# A nanobody against a subtilisin inhibitor domain

Our target is a subtilisin inhibitor domain-containing protein from Pseudonocardiaceae.

Target sequence: MAFFEPIGACVLALACMAPAQPAESTFQLTSHDTRGRVGTVSLTCEPTGGSHPRRGNACDKLSEVDGKFDRLRAEPRACTLEYNPVDVSAVGKWRGEPVTFRTSYANPCVADNESAGVFTF

Starting nanobody, numbered sequentially along the chain: QVQLQESGGGLVQAGGSLRLSCTTSGFTSSIALVSWFRQAPGEEREFVGRIFTIDGSTRYADSVKGRFTISRDNAKNTFYLQMNSLKTEDTAVYYCAALVFNENGLYWGQGTQVTVSS

Predicted complex (target, then binder):
Amino acid sequence: MAFFEPIGACVLALACMAPAQPAESTFQLTSHDTRGRVGTVSLTCEPTGGSHPRRGNACDKLSEVDGKFDRLRAEPRACTLEYNPVDVSAVGKWRGEPVTFRTSYANPCVADNESAGVFTF
Amino acid sequence: QVQLQESGGGLVQAGGSLRLSCTTSGFTSSIALVSWFRQAPGEEREFVGRIFTIDGSTRYADSVKGRFTISRDNAKNTFYLQMNSLKTEDTAVYYCAALVFNENGLYWGQGTQVTVSS
Repeated sequence: MAFFEPIGACVLALACMAPAQPAESTFQLTSHDTRGRVGTVSLTCEPTGGSHPRRGNACDKLSEVDGKFDRLRAEPRACTLEYNPVDVSAVGKWRGEPVTFRTSYANPCVADNESAGVFTF
Repeated sequence: QVQLQESGGGLVQAGGSLRLSCTTSGFTSSIALVSWFRQAPGEEREFVGRIFTIDGSTRYADSVKGRFTISRDNAKNTFYLQMNSLKTEDTAVYYCAALVFNENGLYWGQGTQVTVSS
């Protein structure tokens, strides 16, 4: 009975076809206003993934603040004075460390601006 | 999937109190928040309050702030709306609704009638 080693192409194919690496960071994000508009998305970073429509931007912004959601900032812009509080949450891990975060924004424009788009979905 | 059932509605005198229950079943560990809404005849549905499951924090509409309190009993998979100092304008059908992780939209209960008489 003869054994053979995998041919180099087969080994390279296995390495090229290795299962996707687990993301270093994973989150479930939620957004809810007072008018029944709701959203929930998944977000993974390193590598970027999930259902978040702006996931590349979200991961970049979180990386700039080392996963500290309370430090998210964008350039200030004018928002309406509409009172429509948006409550948001994030649950997951940033580079293996557990994260829970919840806050409120005065309205959707403020939510988009102050979260740098992380809670816009 | 997640199912919600309200109970505890009824007739109460103005100034009185009533506690509503929202019992959840199904994949209850996946619930991100529970909201209470109400709808009076001929009016649009109105937000009353919500509770986040991750930390128990709450938010209330200005019209009920200080009078209504939302709480949770994890052992019973039940959310409560404690309504104190009731006014006739609180008369409505009250609904609980749950937002589930990884899903868009809310799961709604069937509603329970609250009637506040003067």

Every structure and binding outcome here is a computer prediction rather than a measurement.

## The CDR2 and CDR3 loops

We begin with R50H/S57R, two substitutions in CDR2, and this candidate scores below the starting nanobody. In effect, a positive charge moves along the loop. The model places neither molecule reliably on the target, so there are no contacts to explain the difference. The starting sequence remains our working design.

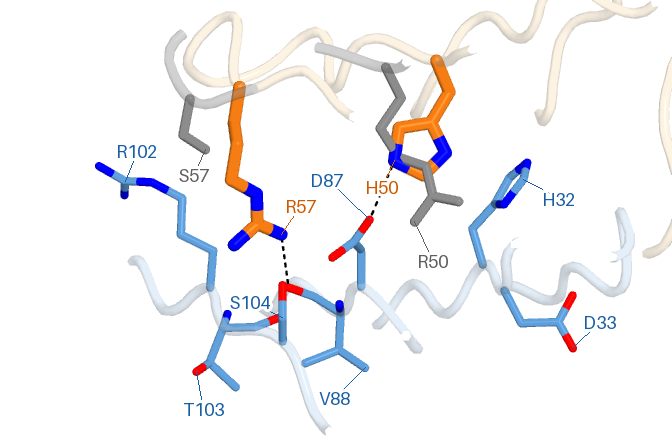
R50H/S57R near target His32, Asp87 and Arg102, with old side chains gray, new ones orange and target residues blue. The close-ups each come from a single predicted structure, whose polar contacts are dashed; the text counts only contacts that most of the models share.

Next comes I54L/L99V/F101Q, also a poorer predicted binder. It reshapes an aliphatic side chain in CDR2, shortens one in CDR3, and trades a CDR3 ring for an amide. The binding mode is still unresolved, and we cannot apportion blame.

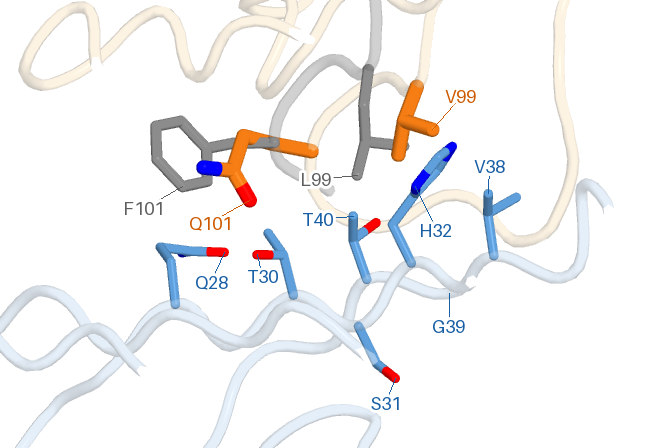
L99V/F101Q beside target Gln28, Thr30, Val38 and Thr40.

R59W, alone in CDR2, is predicted to be deleterious. A flexible, charged side chain gives way to a bulky, neutral one, but without a dependable complex we cannot say which property matters.

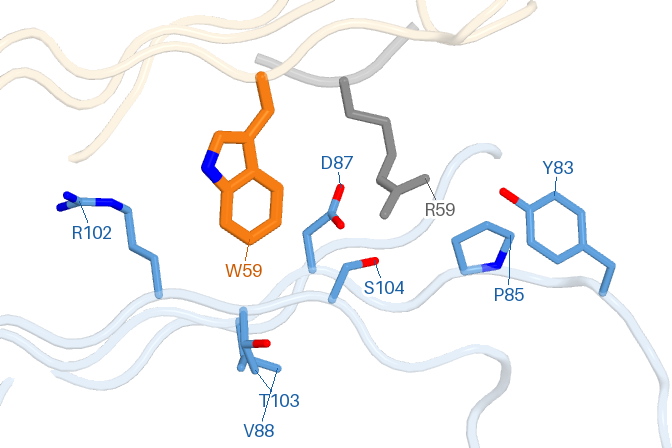
R59W with target Pro85, Asp87 and Ser104.

Now take F101Y/G105T, in CDR3. This candidate scores far above the starting nanobody and becomes the working design. For the first time we have a defined interface: binder Tyr101 rests against target Gln28 and Thr30, while binder Thr105 only grazes target Val38. Tyrosine keeps the ring and adds a hydroxyl, which may suit those polar neighbors, and replacing glycine may stiffen the loop. Since the substitutions arrive together, neither can claim the gain.

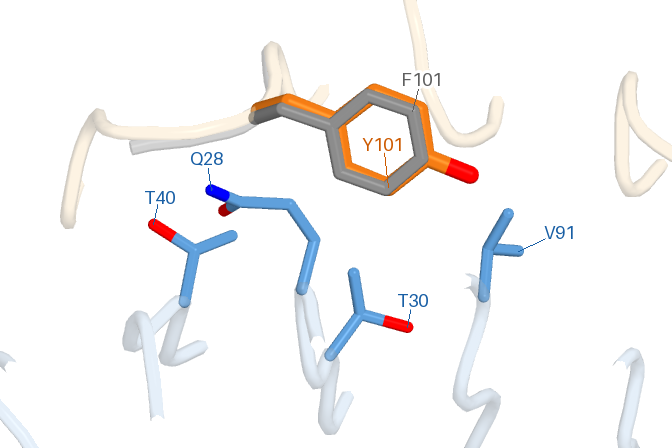
F101Y with target Gln28, Thr30, Thr40 and Val91.

## Facing the target strands at Thr40 and Arg102

On that background, I54L/S57W/N104M is a far poorer predicted binder. In the working design's CDR2, Ile54 lies against target Val91 and Thr100, and Ser57 hydrogen-bonds to target Arg102. In its CDR3, Asn104 hydrogen-bonds to the backbone of target Thr40. With all three altered, the nanobody no longer settles into a clear position, and any of them could be responsible.

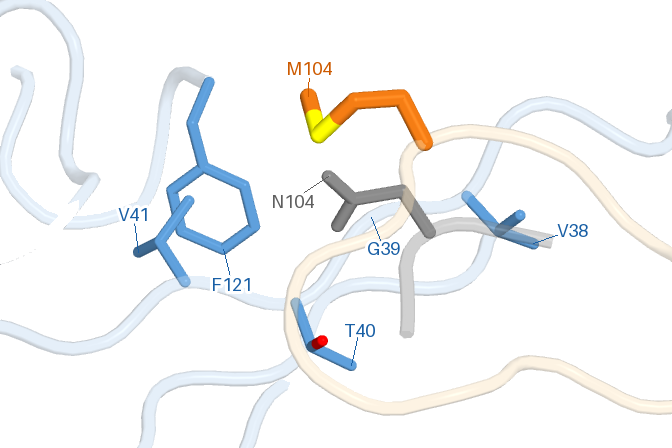
N104M near target Gly39, Thr40 and Phe121.

What about N104M by itself? It scores far below the working design. Methionine lacks the amide that bonds to the backbone of target Thr40, and the placement becomes uncertain. In this background, that hydrogen bond may help hold CDR3 against the strand.

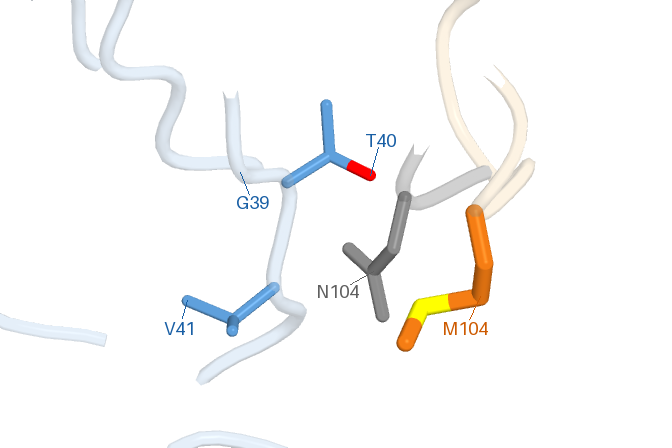
N104M laid onto the working design's pose, beside target Gly39, Thr40 and Val41.

Over in CDR2, F52T is predicted to be strongly deleterious. Binder Phe52 spreads its ring across target Asp87, Val88, Ser89 and Arg102. Threonine is much smaller and presumably cannot cover that patch, and the model finds no convincing complex.

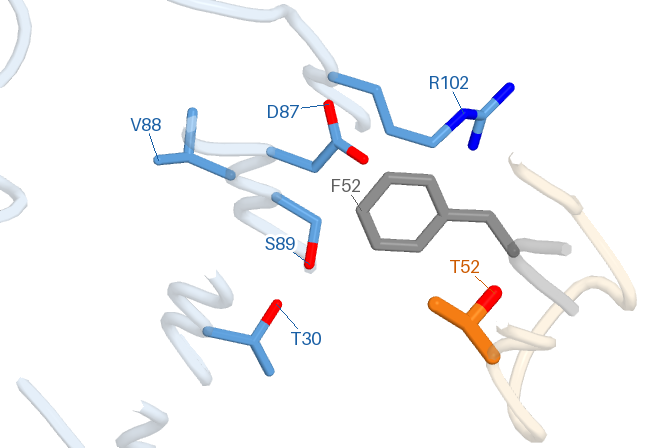
F52T facing target Asp87, Val88, Ser89 and Arg102.

F52V likewise scores far below the working design, with no reliable placement. Valine resembles threonine in shape but is nonpolar, so the shared problem here appears to be the missing ring rather than an added hydroxyl.

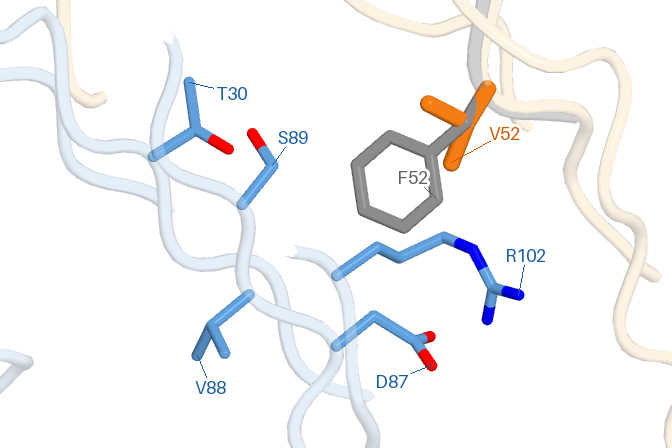
F52V superimposed on the working design's pose, near target Asp87, Val88, Ser89 and Arg102.

The pair S57W/N104M is a poorer predicted binder, though the drop is smaller than for N104M alone. Here we can inspect the complex. Binder Trp57 gives up serine's hydrogen bond and leans on target Asp87 and Arg102, while Met104 trades the bond to target Thr40 for contact with target Gly39.

The effects spread. Binder Arg50 gains a hydrogen bond to the backbone of target Asp33, and Arg59 gains one to target Ser104. Meanwhile, binder Phe47, Arg50 and Leu106 lose their packing against target His32, Asp87 and Gly36, respectively. Tryptophan seems to compensate partly for methionine, but the working design stays. Notice too that the same pair fares worse with I54L added, suggesting a preference for isoleucine.

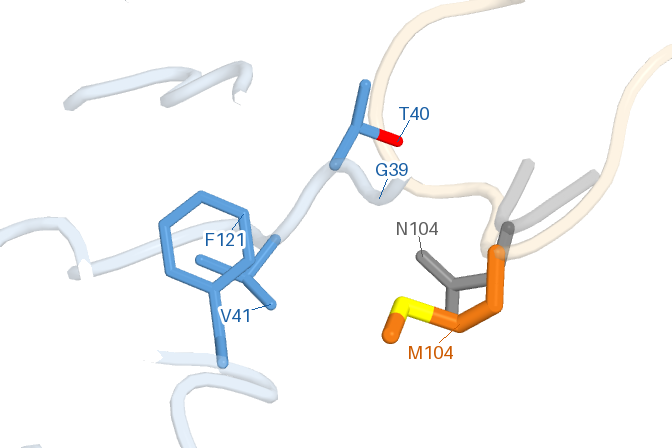
N104M alongside target Gly39, Thr40, Val41 and Phe121.

With L99Y, in CDR3, we get a much poorer predicted binder. Binder Leu99 nestles among target Thr30, Val38 and Thr40, whose methyl groups suit an aliphatic partner. Tyrosine is longer and more rigid, and crowding may be why the model loses its defined binding mode.

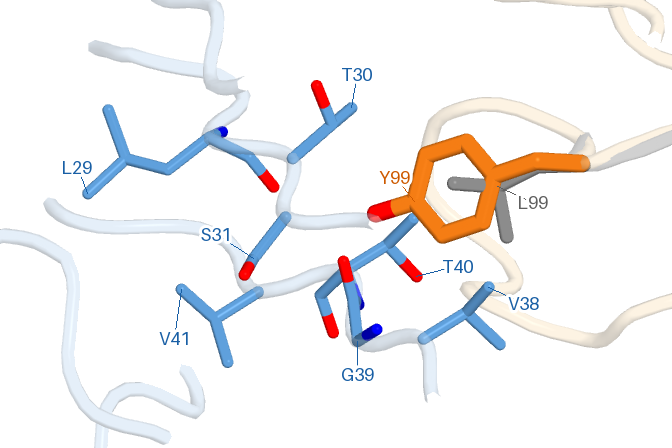
L99Y laid onto the working design's pose, among target Thr30, Val38 and Thr40.

D55T, in CDR2, scores far below the working design. Binder Asp55 forms a salt bridge with target Arg102, which neutral threonine cannot reproduce. The nanobody's position becomes unclear, suggesting that this charge pair helps anchor the loop.

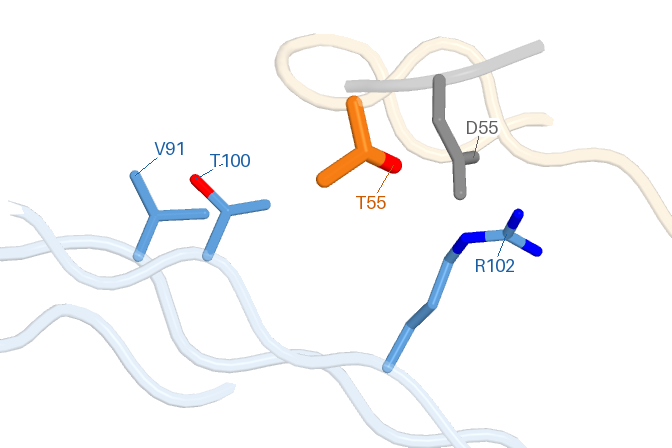
D55T near target Val91, Thr100 and Arg102.

Now consider F52T/S57W/N104M. This candidate is a better predicted binder, and all three substitutions enter the working design. Binder Thr52 makes no lasting contact with the target, but Trp57 lies against target Asp87 and Arg102, part of the patch that Phe52 vacates. Binder Met104 loses asparagine's hydrogen bond and reaches target Gly39 and Phe121, a good setting for a flexible, nonpolar chain.

Elsewhere, binder Arg50 picks up target His32, Leu99 picks up target Gly39, and Arg59 hydrogen-bonds to target Ser104. Binder Ile54 and Tyr101 let go of target Thr100 and Thr30, respectively.

Compare this with S57W/N104M. The only difference is F52T, which is strongly deleterious alone yet predicted to be beneficial here. One reading is that this patch favors a single large ring, from either binder position 52 or 57, and that two get in each other's way.

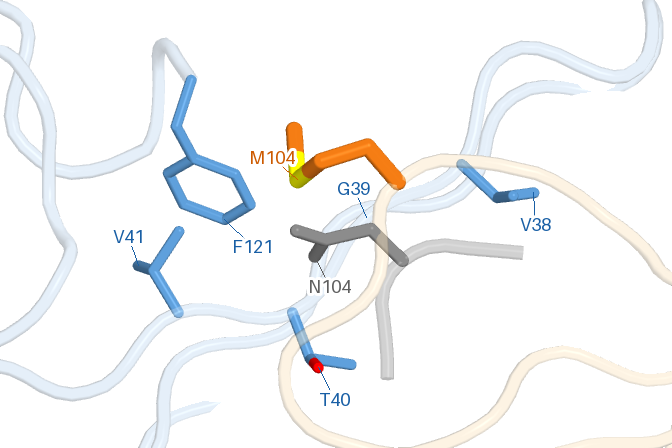
N104M with target Val38, Gly39, Thr40 and Phe121.

From this new working design, D55Y/W57N/M104V is predicted to be strongly deleterious. It removes the salt bridge to target Arg102, the ring against target Asp87 and Arg102, and the long side chain reaching target Gly39 and Phe121. No trustworthy complex remains, and we cannot separate the three losses.

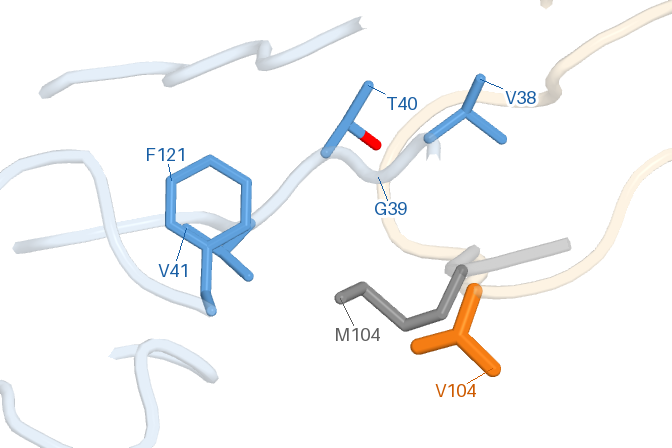
M104V overlaid on the working design's pose, near target Gly39, Thr40 and Phe121.

## Around target Gln28 and Asp87

N102A, in CDR3, scores far below the working design. Binder Asn102 hydrogen-bonds to target Gln28 and to the backbone of target Ser42, while its own backbone bonds to target Thr40. Alanine keeps only that last interaction. The side-chain bonds are the visible loss, although alanine also has different backbone preferences, so the cause could lie in the loop's shape.

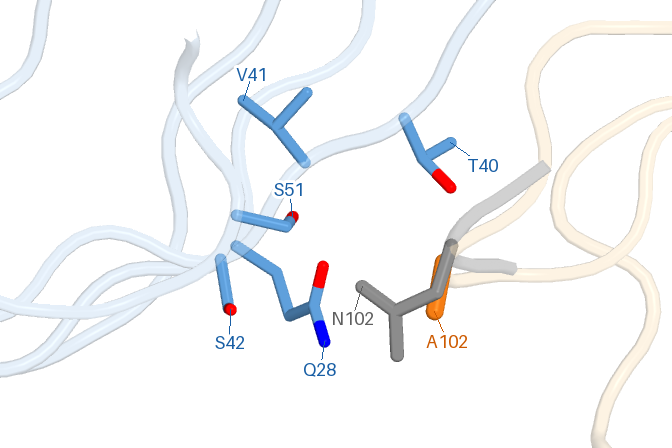
N102A beside target Gln28, Thr40 and Ser42.

Our next candidate, W57F/R59Y/L99F, is a far poorer predicted binder. In the working design, Arg59 lies along target Pro85, forms a salt bridge with target Asp87 and hydrogen-bonds to target Ser104. Tyrosine removes its charge. At the same time, the ring facing target Arg102 shrinks, and the binder's leucine against target Val38, Gly39 and Thr40 becomes a bulkier aromatic. Any of these could explain why the model no longer places the nanobody with confidence.

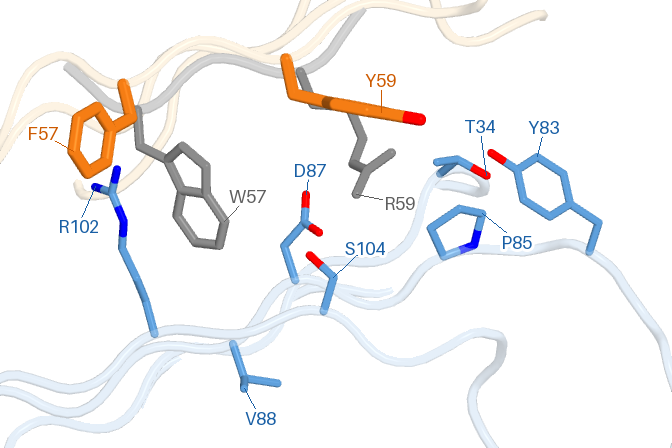
W57F/R59Y laid onto the working design's pose, with target Pro85, Asp87, Arg102 and Ser104.

Back in CDR3, N102G is predicted to be beneficial and joins the working design. Just like alanine, glycine keeps the backbone bond to target Thr40 and loses the bonds to target Gln28 and Ser42. The contacts therefore cannot explain the opposite outcomes. Perhaps the loop needs a turn that asparagine and especially glycine adopt easily, but that strains alanine.

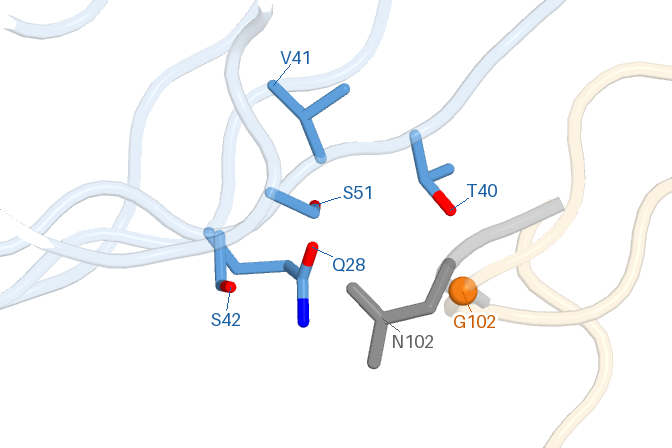
N102G beside target Gln28, Thr40 and Ser42.

W57S restores the original CDR2 serine and scores far below the working design. Binder Trp57 covers target Asp87, Arg102 and Thr103, and without it the binding mode is unresolved. Serine is tolerated while the binder has Phe52, but now neither position supplies a ring. That fits our reading that the patch needs one.

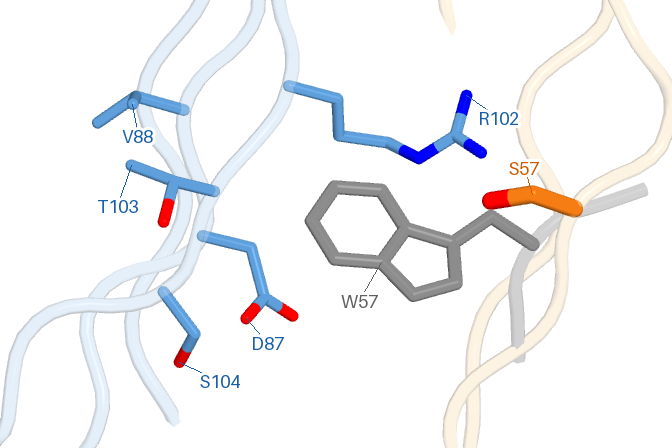
W57S facing target Asp87, Arg102 and Thr103.

## The whole interface

The best design overall carries F52T/S57W/F101Y/N102G/N104M/G105T. It is a far better predicted binder than the starting nanobody, with a confidently modelled interface.

Its sequence is: QVQLQESGGGLVQAGGSLRLSCTTSGFTSSIALVSWFRQAPGEEREFVGRITTIDGWTRYADSVKGRFTISRDNAKNTFYLQMNSLKTEDTAVYYCAALVYGEMTLYWGQGTQVTVSS

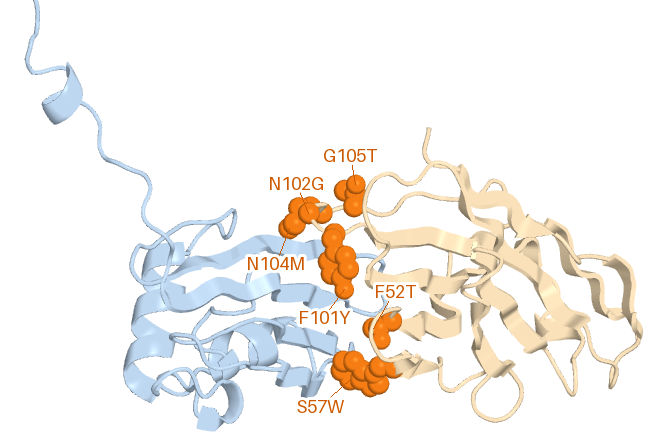
The final complex, with the target pale blue, the binder pale orange and the substituted side chains as orange spheres.

So what does this target want? Around target Asp87 and Arg102, the predictions favor complementary charges and one large ring. Binder Arg50 and Arg59 pair with the aspartate, Asp55 pairs with the arginine, and Trp57 lies against both, preferably with a small residue such as threonine at binder position 52. Binder Ile54 adds aliphatic contact with target Val91.

Along target Val38 to Thr40, they favor nonpolar packing and backbone hydrogen bonds. Binder Leu99 and Leu106 cover the strand, Tyr101 meets target Gln28 and Thr40, and the backbones of binder Gly102 and Glu103 bond to target Thr40. Binder Met104 reaches target Phe121, but is favored only in company with Thr52 and Trp57. Nearby, binder Leu33 and Ser35 engage target His32, while framework Phe37 and Phe47 touch target Gly36 and Thr34, respectively.

The predictions argue against neutralizing the binder's Asp55, putting an aromatic at its position 99 or alanine at 102, and leaving both 52 and 57 without a ring. They also favor judging binder positions 52, 57 and 104 together, because substitutions that score poorly apart can score well in combination.